# Shaping a nanobody against SKP1-like protein 1A

The nanobody covers a largely helical surface in the C-terminal half of Arabidopsis thaliana SKP1-like protein 1A, where hydrophobic patches lie among polar and charged side chains. All structures and binding effects described here are computed estimates that have not been tested by experiment.

Target: MSAKKIVLKSSDGESFEVEEAVALESQTIAHMVEDDCVDNGVPLPNVTSKILAKVIEYCKRHVEAAASKAEAVEGAATSDDDLKAWDADFMKIDQATLFELILAANYLNIKNLLDLTCQTVADMIKGKTPEEIRTTFNIKNDFTPEEEEEVRRENQWAFE

Starting nanobody: EVQLLESGGGLVQPGGSLRLSCAASGFSDGLSTMSWVRQAPGKGPEWVSAIIIPVDRTDYADSVKGRFTISRDNSKNTLYLQMNSLRAEDTAVYYCAKNENLLFGGLLYRGQGTLVTVSS

Predicted starting complex, target first:
Amino acid sequence: MSAKKIVLKSSDGESFEVEEAVALESQTIAHMVEDDCVDNGVPLPNVTSKILAKVIEYCKRHVEAAASKAEAVEGAATSDDDLKAWDADFMKIDQATLFELILAANYLNIKNLLDLTCQTVADMIKGKTPEEIRTTFNIKNDFTPEEEEEVRRENQWAFE
Amino acid sequence: EVQLLESGGGLVQPGGSLRLSCAASGFSDGLSTMSWVRQAPGKGPEWVSAIIIPVDRTDYADSVKGRFTISRDNSKNTLYLQMNSLRAEDTAVYYCAKNENLLFGGLLYRGQGTLVTVSS
């Protein structure tokens, strides 16, 4: 059977049938497949059906990209730029979904998805202006006039 | 009931090292982002570093990358910032902050800050 299917069972009871290659993007699931523990489906007690669908979408796209590259004659493969653009579009999600994807990628040990999601968080932080940081972290000028003067005096050479 | 308490600030010479601590108490378990944010005298606040808990992925502002290391001790609910190769521009009040419920824009808790002075 050249097109082996793996059944994944979400925490809320939904079943997803995926190609084995897609399931193997998860090192956690790959280990279960190696142990021949998949006959009755793979239960994923920490991943809801909504999030699992997104994980499967990611894994499918990346498996397709890898297969196209491996089979390519020139001009037939999806370029690395196309996959990067797809990943960027895939990350156009709300923060609650991003939060859930981080947990799922970590649980399922999908390194590239974990890297992508965590980098998305980092980019959100790095794009903030000082005023946005002030609002996000509720920072006001907490120095008293005395404290500001003391810091300035002790560090006068740094501020010249 | 919920508290973040920074410590470890002080006076240090340029090129020196200092480790800041942030003791967290009263928080529930779960995914959160913990951050160090600093504000120098007369300047706007600057994000310094963050760690995503429990996955322990970290990132840094370009101005401190390679010199500062964020870490935590899970058993003690303590966040650290190891600061090496300190420069005068690192002089600031350093705040520890934690976002619960969401990664950003959720319920934020922030400590009162600890002062770091880098001076000859």
């Amino acid at each position: 059977m050249s097109a082996k299917k793996i059944v994944l069972k979400s925490s809320d009871g939904e079943s997803f049938e995926v190609e084995e290659a897609v399931a193997l993007e998860s090192q956690t699931i790959a280990h279960m497949v190696e142990d021949d523990c998949v006959d009755n489906g793979v239960p994923l007690p920490n991943v809801t059906s909504k999030i699992l669908a997104k994980v499967i979408e990611y894994c499918k796209r990346h498996v397709e990209a890898a297969a196209s590259k491996a089979e390519a004659v020139e001009g037939a493969a999806t370029s690395d730029d196309d996959l990067k653009a797809w990943d960027a579009d895939f990350m156009k999600i709300d923060q609650a979904t991003l939060f859930e994807l981080i947990l799922a990628a970590n649980y399922l040990n999908i390194k590239n998805l974990l890297d992508l999601t965590c980098q998305t968080v980092a980019d959100m932080i790095k794009g903030k202006t000082p005023e946005e940081i002030r609002t996000t972290f509720n920072i006001k000028n907490d120095f008293t006039p005395e404290e500001e003067e003391e810091v300035r005096r002790e560090n006068q050479w740094a501020f010249e | 009931e919920v508290q973040l308490l920074e410590s470890g600030g002080g006076l240090v010479q340029p090129g020196g090292s200092l480790r800041l601590s942030c003791a967290a108490s009263g928080f529930s378990d779960g995914l959160s982002t913990m951050s160090w944010v600093r504000q120098a005298p007369g300047k706007g606040p600057e994000w310094v570093s963050a760690i995503i808990i429990p996955v322990d992925r970290t990132d840094y502002a370009d101005s401190v990358k390679g010199r500062f290391t964020i870490s935590r001790d899970n058993s003690k609910n303590t966040l650290y910032l190891q600061m090496n190769s300190l420069r005068a521009e690192d002089t600031a009040v350093y705040y520890c902050a934690k976002n619960e419920n969401l990664l950003f824009g959720g319920l934020l808790y922030r400590g009162q800050g600890t002062l770091v002075t880098v001076s000859s």

Numbering is sequential along each chain and follows no antibody scheme. Initially, the binder's CDR1 and CDR3 loops meet around target Phe99, CDR2 lies over target Cys118, and the framework reaches target Phe137, Ile139 and Phe143. Each mutant is built from the running best, beginning with this design.

## 1. Mutant R57I, F104M

What R57I with F104M does to predicted binding is reduce it sharply. Binder Arg57 forms a salt bridge with target Asp115 and lies against target Leu114 and Cys118, while binder Phe104 meets target Ile125. Isoleucine cannot make that bridge, which may matter, but the mutant cannot be placed reliably on the target. Both replacements are discarded.

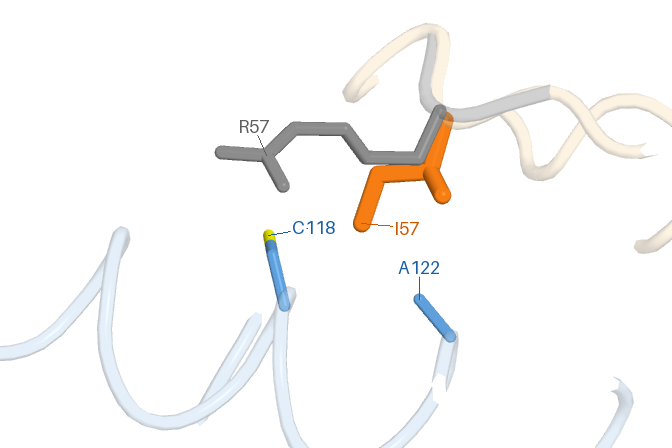
R57I near target Cys118 and Ala122, with the old binder laid onto the new pose (old side chain gray, new orange, target residues blue). Each close-up shows one of several predicted models, with close polar atoms joined by dashes; some don't hold up in repeat predictions, and the text doesn't count them.

## 2. Mutant L31M, R57M, A97R

According to the model, L31M, R57M and A97R together likely diminish binding greatly. No trustworthy binding arrangement emerges. Methionine cannot replace the bridge to target Asp115, and A97R introduces bulk and charge where alanine rested against target Phe137. L31M also alters a partner of target Phe99 and Leu103. Any could be responsible, and none is kept.

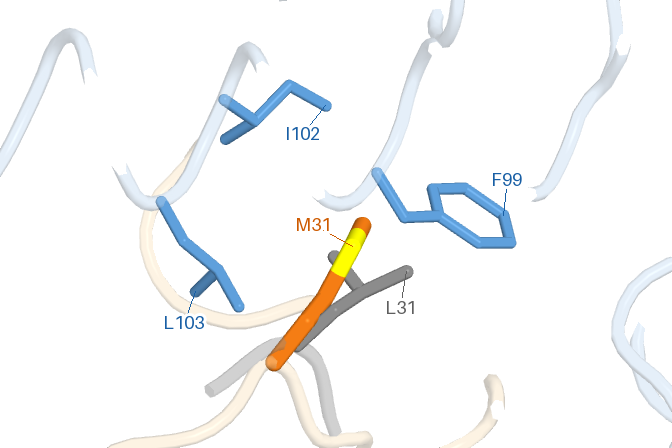
L31M near target Phe99, Ile102 and Leu103, with the old binder overlaid on the new pose.

## 3. Mutant L103F, F104G

For L103F with F104G, the prediction is weaker binding than the running best. Binder Phe103 extends leucine's contact with target Phe99 to Gln95, Leu98 and Met124, but binder Gly104 gives up target Ile125 and only grazes Gln95. The binder shifts, and its Leu31 loses target Leu103. The pair is dropped.

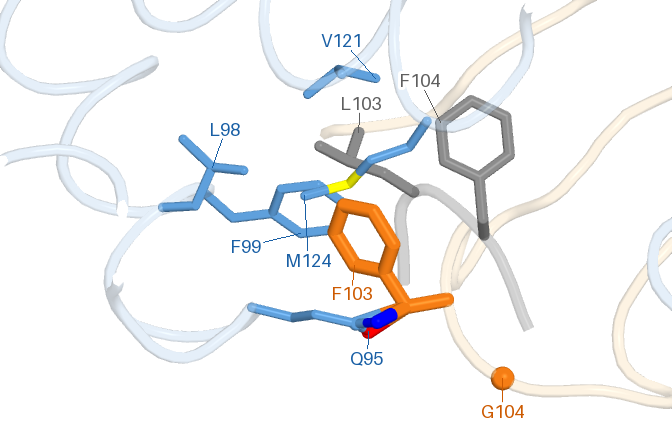
L103F and F104G near target Gln95, Phe99 and Met124, with the old binder overlaid on the new pose.

## 4. Mutant I52G, R57M

The computed effect of I52G with R57M is a large loss of binding. Glycine removes the side chain that covered target Cys118 and Val121, and methionine removes the charge facing target Asp115. CDR2 plausibly loses its hold, although the mutant's placement is too uncertain to tell. The starting design stands.

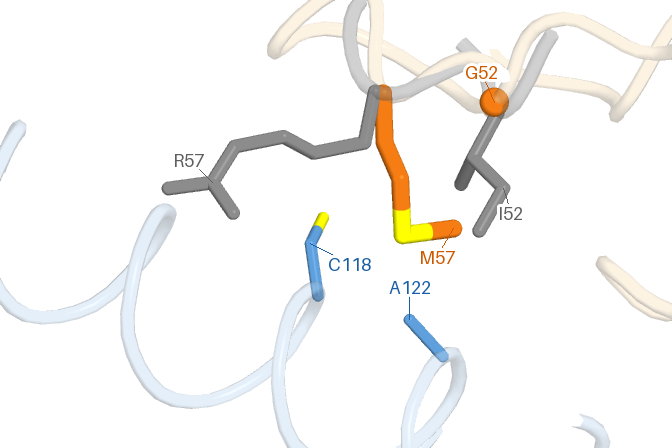
R57M and I52G near target Cys118 and Ala122, with the old binder overlaid on the new pose.

## 5. Mutant G105E

From what the model says, G105E likely enhances binding slightly. Glycine at this CDR3 position has no lasting partner, whereas glutamate reaches target Gln95. The added contact between polar side chains may explain the gain, even though binder Arg57 now sits near the similarly charged target Lys111. This mutant becomes the running best.

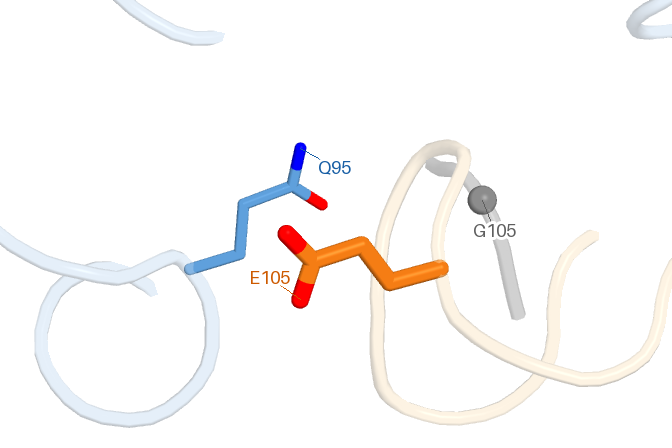
G105E beside target Gln95.

## 6. Mutant S28T, R57P, E105P

For S28T, R57P and E105P, predicted binding is severely weakened, and the model finds no dependable pose. Binder Ser28 has no stable contact to lose, so the prolines are likelier causes. They constrain the backbone and replace side chains that met target Asp115 and Gln95. All are set aside.

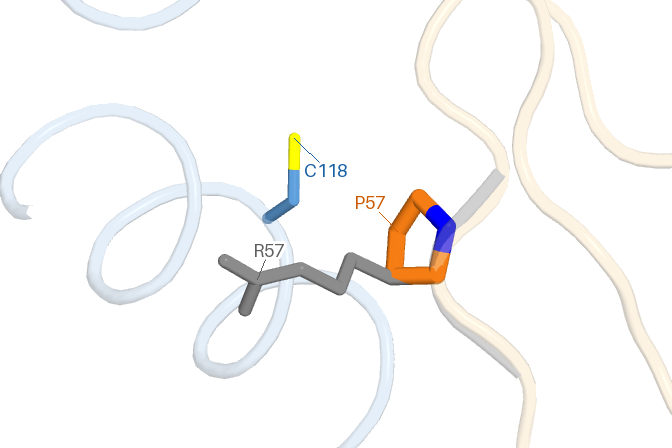
R57P near target Cys118, with the old binder overlaid on the new pose.

## 7. Mutant L31W, A97I, L103V

The modelled effect of L31W, A97I and L103V is to reduce binding. Binder Trp31 and Ile97 add bulk without finding new partners. Binder Val103 touches target Gln95, Val121 and Met124, but lacks leucine's backbone hydrogen bond to Gln95 and its packing against Phe99 and Ile125. Framework contacts also rearrange, so the cause is unresolved. The running best is unchanged.

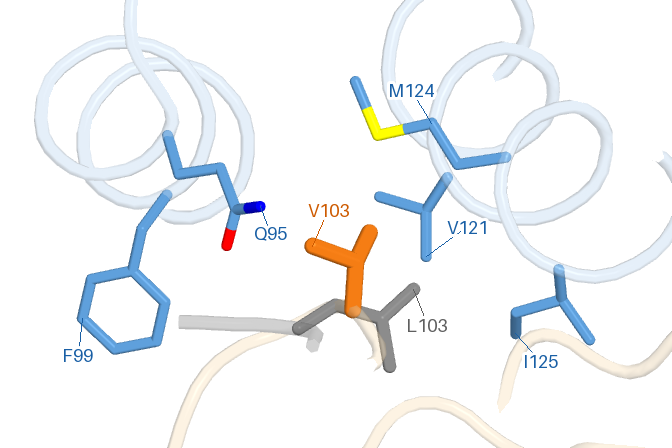
L103V among target Gln95, Phe99, Val121, Met124 and Ile125.

## 8. Mutant L103F

The model indicates that L103F alone likely diminishes binding greatly. The ring retains target Gln95, Phe99 and Ile125 and trades Met124 for Val121. However, the pose moves: binder Pro45 loses target Pro130 and Ile133, and binder Trp47 loses target Lys126. In this version of CDR3, accommodating the ring seems to cost framework packing. Leucine stays.

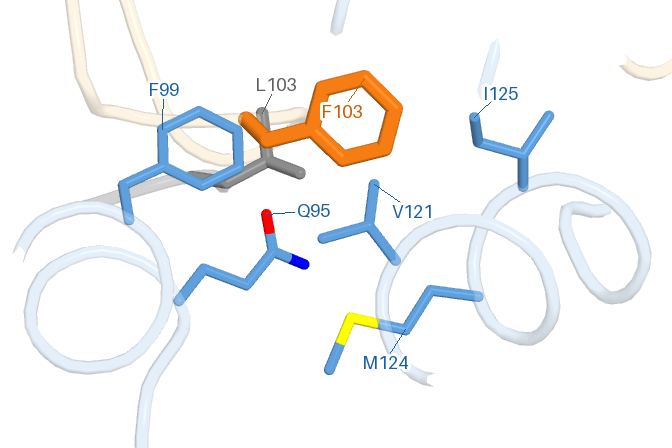
L103F among target Gln95, Phe99, Val121, Met124 and Ile125.

## 9. Mutant F104G, E105G

For F104G with E105G, the prediction is weakened binding. Binder Phe104, here against target Met124 and Lys128, and binder Glu105, against target Gln95, give way to glycines without lasting contacts. The binder shifts, gaining contacts with target Phe99, Asp142 and Phe143 but losing some with Phe137 and Ile139. Adjacent glycines may leave the loop too flexible. Neither is retained.

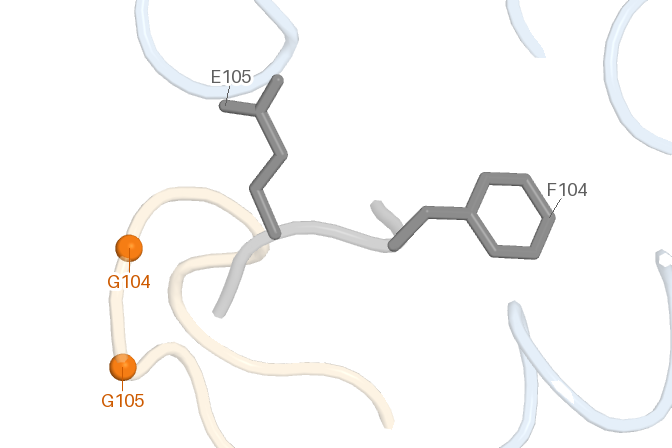
F104G and E105G, with the old binder overlaid on the new pose and no target residue close enough to draw.

## 10. Mutant R57W, L107V

What R57W with L107V does to predicted binding is improve it. Binder Trp57 replaces the salt bridge to target Asp115 with a hydrogen bond and lies across target Cys118, Gln119 and Ala122. The like-charge pairing with target Lys111 disappears, and binder Val55 takes over target Leu114.

Tryptophan's indole combines a broad packing surface with a hydrogen bond donor, which appears to suit this patch. Binder position 107 has no persistent contact before or after, but its contribution is not tested separately. Both replacements enter the running best.

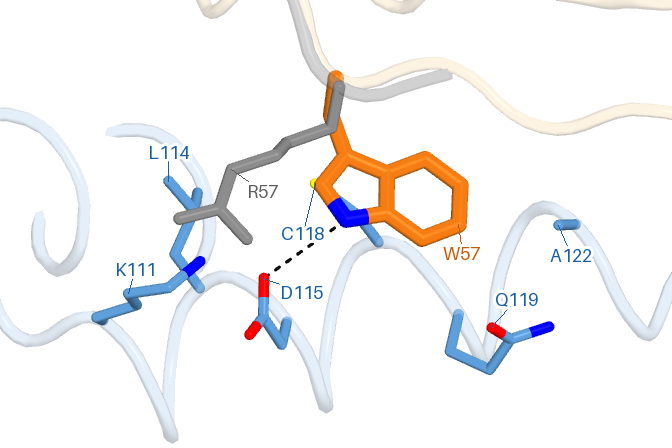
R57W among target Lys111, Leu114, Asp115, Cys118, Gln119 and Ala122.

## 11. Mutant D29S, N101D

According to the model, D29S with N101D likely has little effect on binding. Binder position 29 remains without a partner, and binder Asp101 only brushes target Phe99. Contacts elsewhere change, including a new hydrogen bond from binder Thr91 to target Asn155, without net benefit. The pair is not adopted.

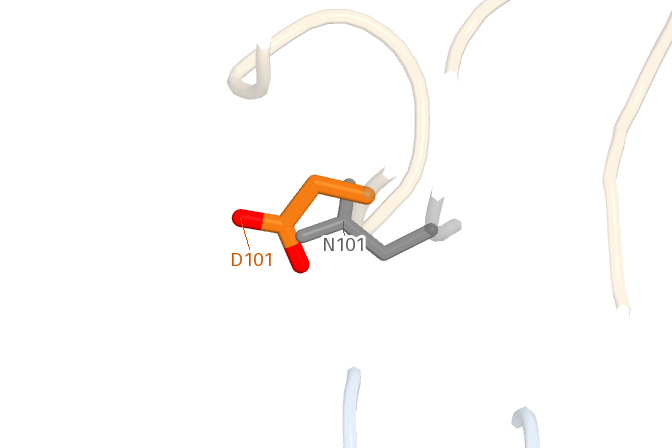
N101D, with no target residue close enough to draw.

## 12. Mutant T33I, V55A, F104G

For T33I, V55A and F104G, predicted binding is improved relative to the running best. Binder Thr33 hardly reaches target Val121, whereas isoleucine packs against both Val121 and Phe99, matching a nonpolar side chain to a nonpolar patch. Binder Ala55 keeps target Asn106 and Leu114 but releases Ile102, and binder Pro54 gains target Leu103. Binder Gly104 gives up target Ile125.

The new packing may outweigh these losses, although no replacement is isolated. All three are carried forward.

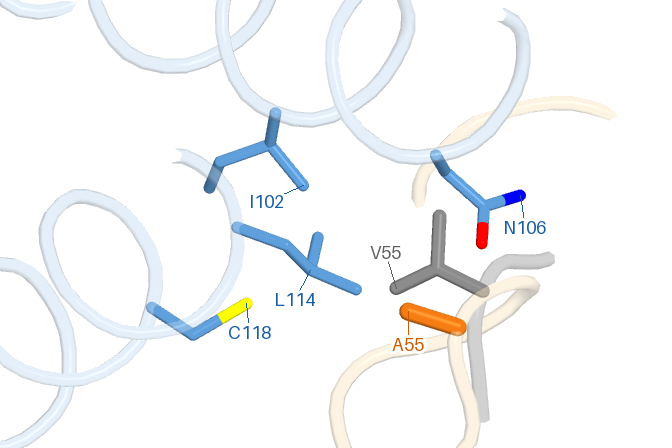
V55A among target Ile102, Asn106, Leu114 and Cys118.

## 13. Mutant A55V, L103F, L108V

What A55V, L103F and L108V do to computed binding is essentially nothing. Binder Val55 regains target Ile102, and binder Val108 keeps target Phe137 while trading Asn138 for Thr136. Binder Phe103 meets target Gln95 and Met124 just as leucine does, suggesting that the ring's earlier cost depends on the surrounding sequence. The running best stands.

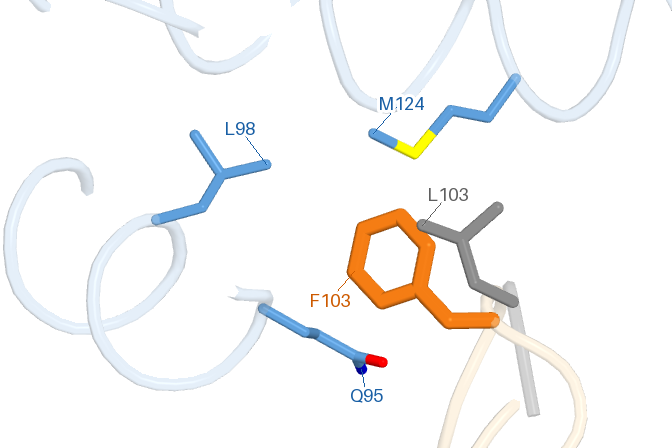
L103F near target Gln95, Leu98 and Met124.

## 14. Mutant N101D, L103G

The model suggests that N101D with L103G likely leaves binding about the same. Glycine surrenders leucine's packing against target Gln95 and Met124, while binder position 101 goes from skimming target Phe99 to hydrogen bonding with target Gln95. These changes may offset each other, though contacts also change elsewhere. Neither replacement is kept.

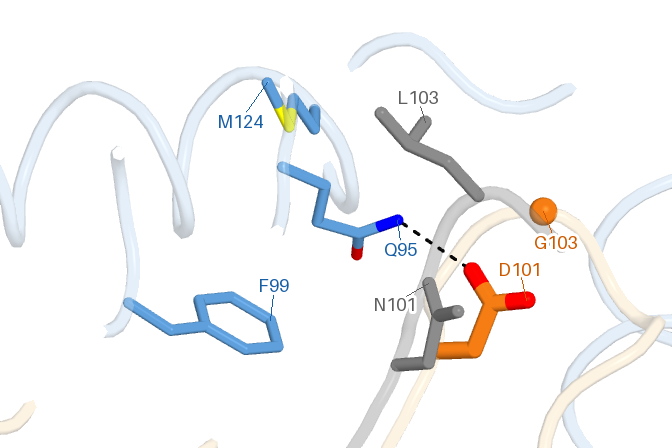
L103G and N101D near target Gln95, Phe99 and Met124.

## 15. Mutant N101D

For N101D alone, predicted binding is essentially unchanged. With binder Leu103 present, aspartate only grazes target Gln95 and Phe99, without the hydrogen bond of the previous mutant. Asparagine is similarly peripheral, so the added charge apparently has little to act on. Asparagine stays.

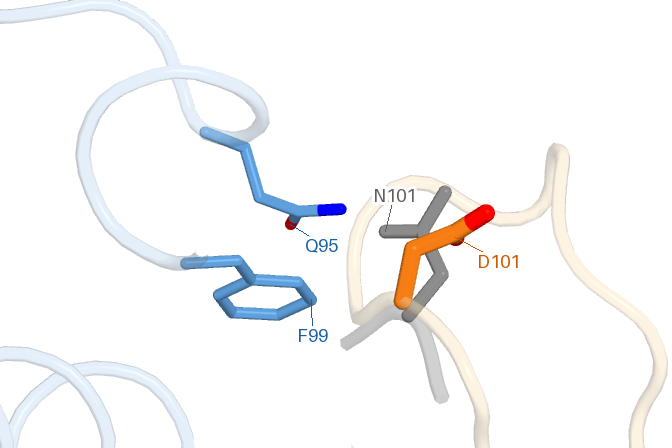
N101D near target Gln95 and Phe99.

## 16. Mutant W57D

The expected effect of W57D is to reduce binding drastically. Aspartate removes the ring covering target Cys118, Gln119 and Ala122 and puts a negative charge where a donor faced target Asp115. Lost packing and repulsion are reasonable explanations, but the model yields no reliable complex in which to check them. Tryptophan is retained.

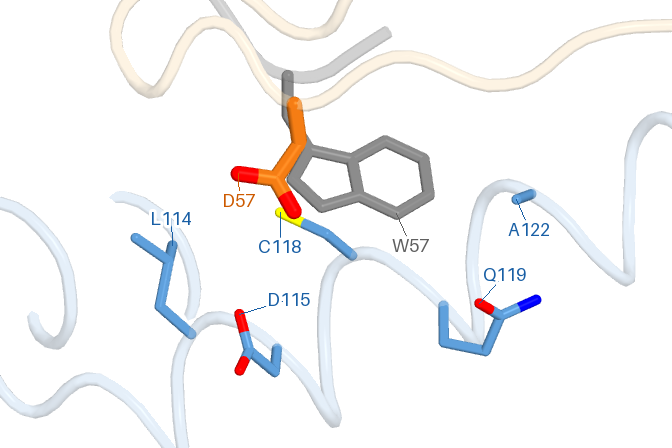
W57D near target Leu114, Asp115, Cys118, Gln119 and Ala122.

## 17. Mutant L31I

From what the model says, L31I likely diminishes binding. Both isomers contact target Phe99, Ile102 and Leu103, so the contacts do not explain the loss. The binder adopts a different pose, perhaps because isoleucine branches closer to the backbone. Leucine is kept.

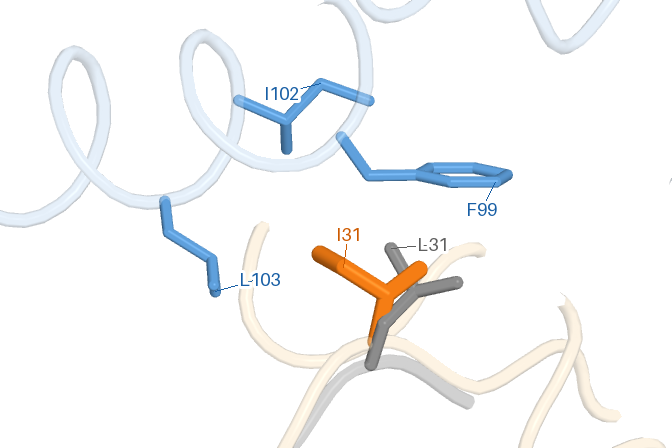
L31I near target Phe99, Ile102 and Leu103, with the old binder overlaid on the new pose.

## The resulting design

The overall best is mutant 12, which carries T33I, V55A, R57W, F104G, G105E and L107V. It is predicted to bind far better than the starting design, with moderate confidence in the modelled interface.

Final nanobody: EVQLLESGGGLVQPGGSLRLSCAASGFSDGLSIMSWVRQAPGKGPEWVSAIIIPADWTDYADSVKGRFTISRDNSKNTLYLQMNSLRAEDTAVYYCAKNENLLGEGVLYRGQGTLVTVSS

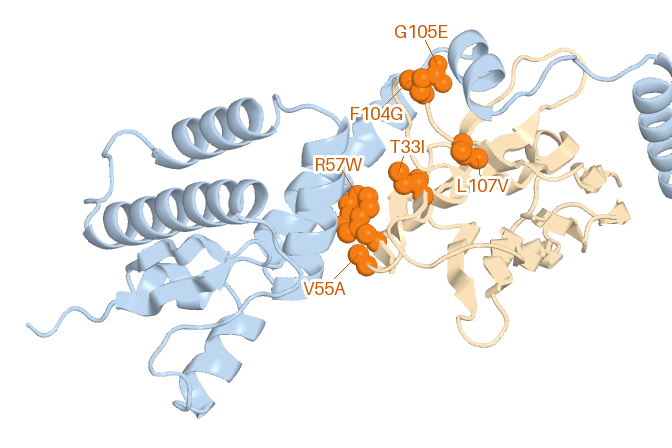
The final complex, with the target pale blue, the binder pale orange and side chains that differ from the start as orange spheres.

## What this target wants from a binder

At binder position 57, the predictions favor a side chain that packs over target Cys118 and can donate a hydrogen bond to target Asp115. Arginine and tryptophan both qualify, and the best design has tryptophan. Around target Phe99 and Val121, the favored design places aliphatic side chains: binder Leu31, Ile33 and Ile52. Its framework residues Val37, Pro45, Trp47 and Tyr95 pack along the target from Ile125 to Ile139.

In CDR3, the predictions slightly favor glutamate over glycine at binder position 105 and accept asparagine or aspartate at 101, while preferences at 103 and 104 appear to depend on context.

The predictions argue against aspartate at binder position 57 and isoleucine at 31. Isoleucine, methionine and proline at 57 also look unfavorable, although each appears only alongside other replacements. Finally, they disfavor paired glycines at binder positions 104 and 105, and added CDR3 bulk when it displaces the framework from the target.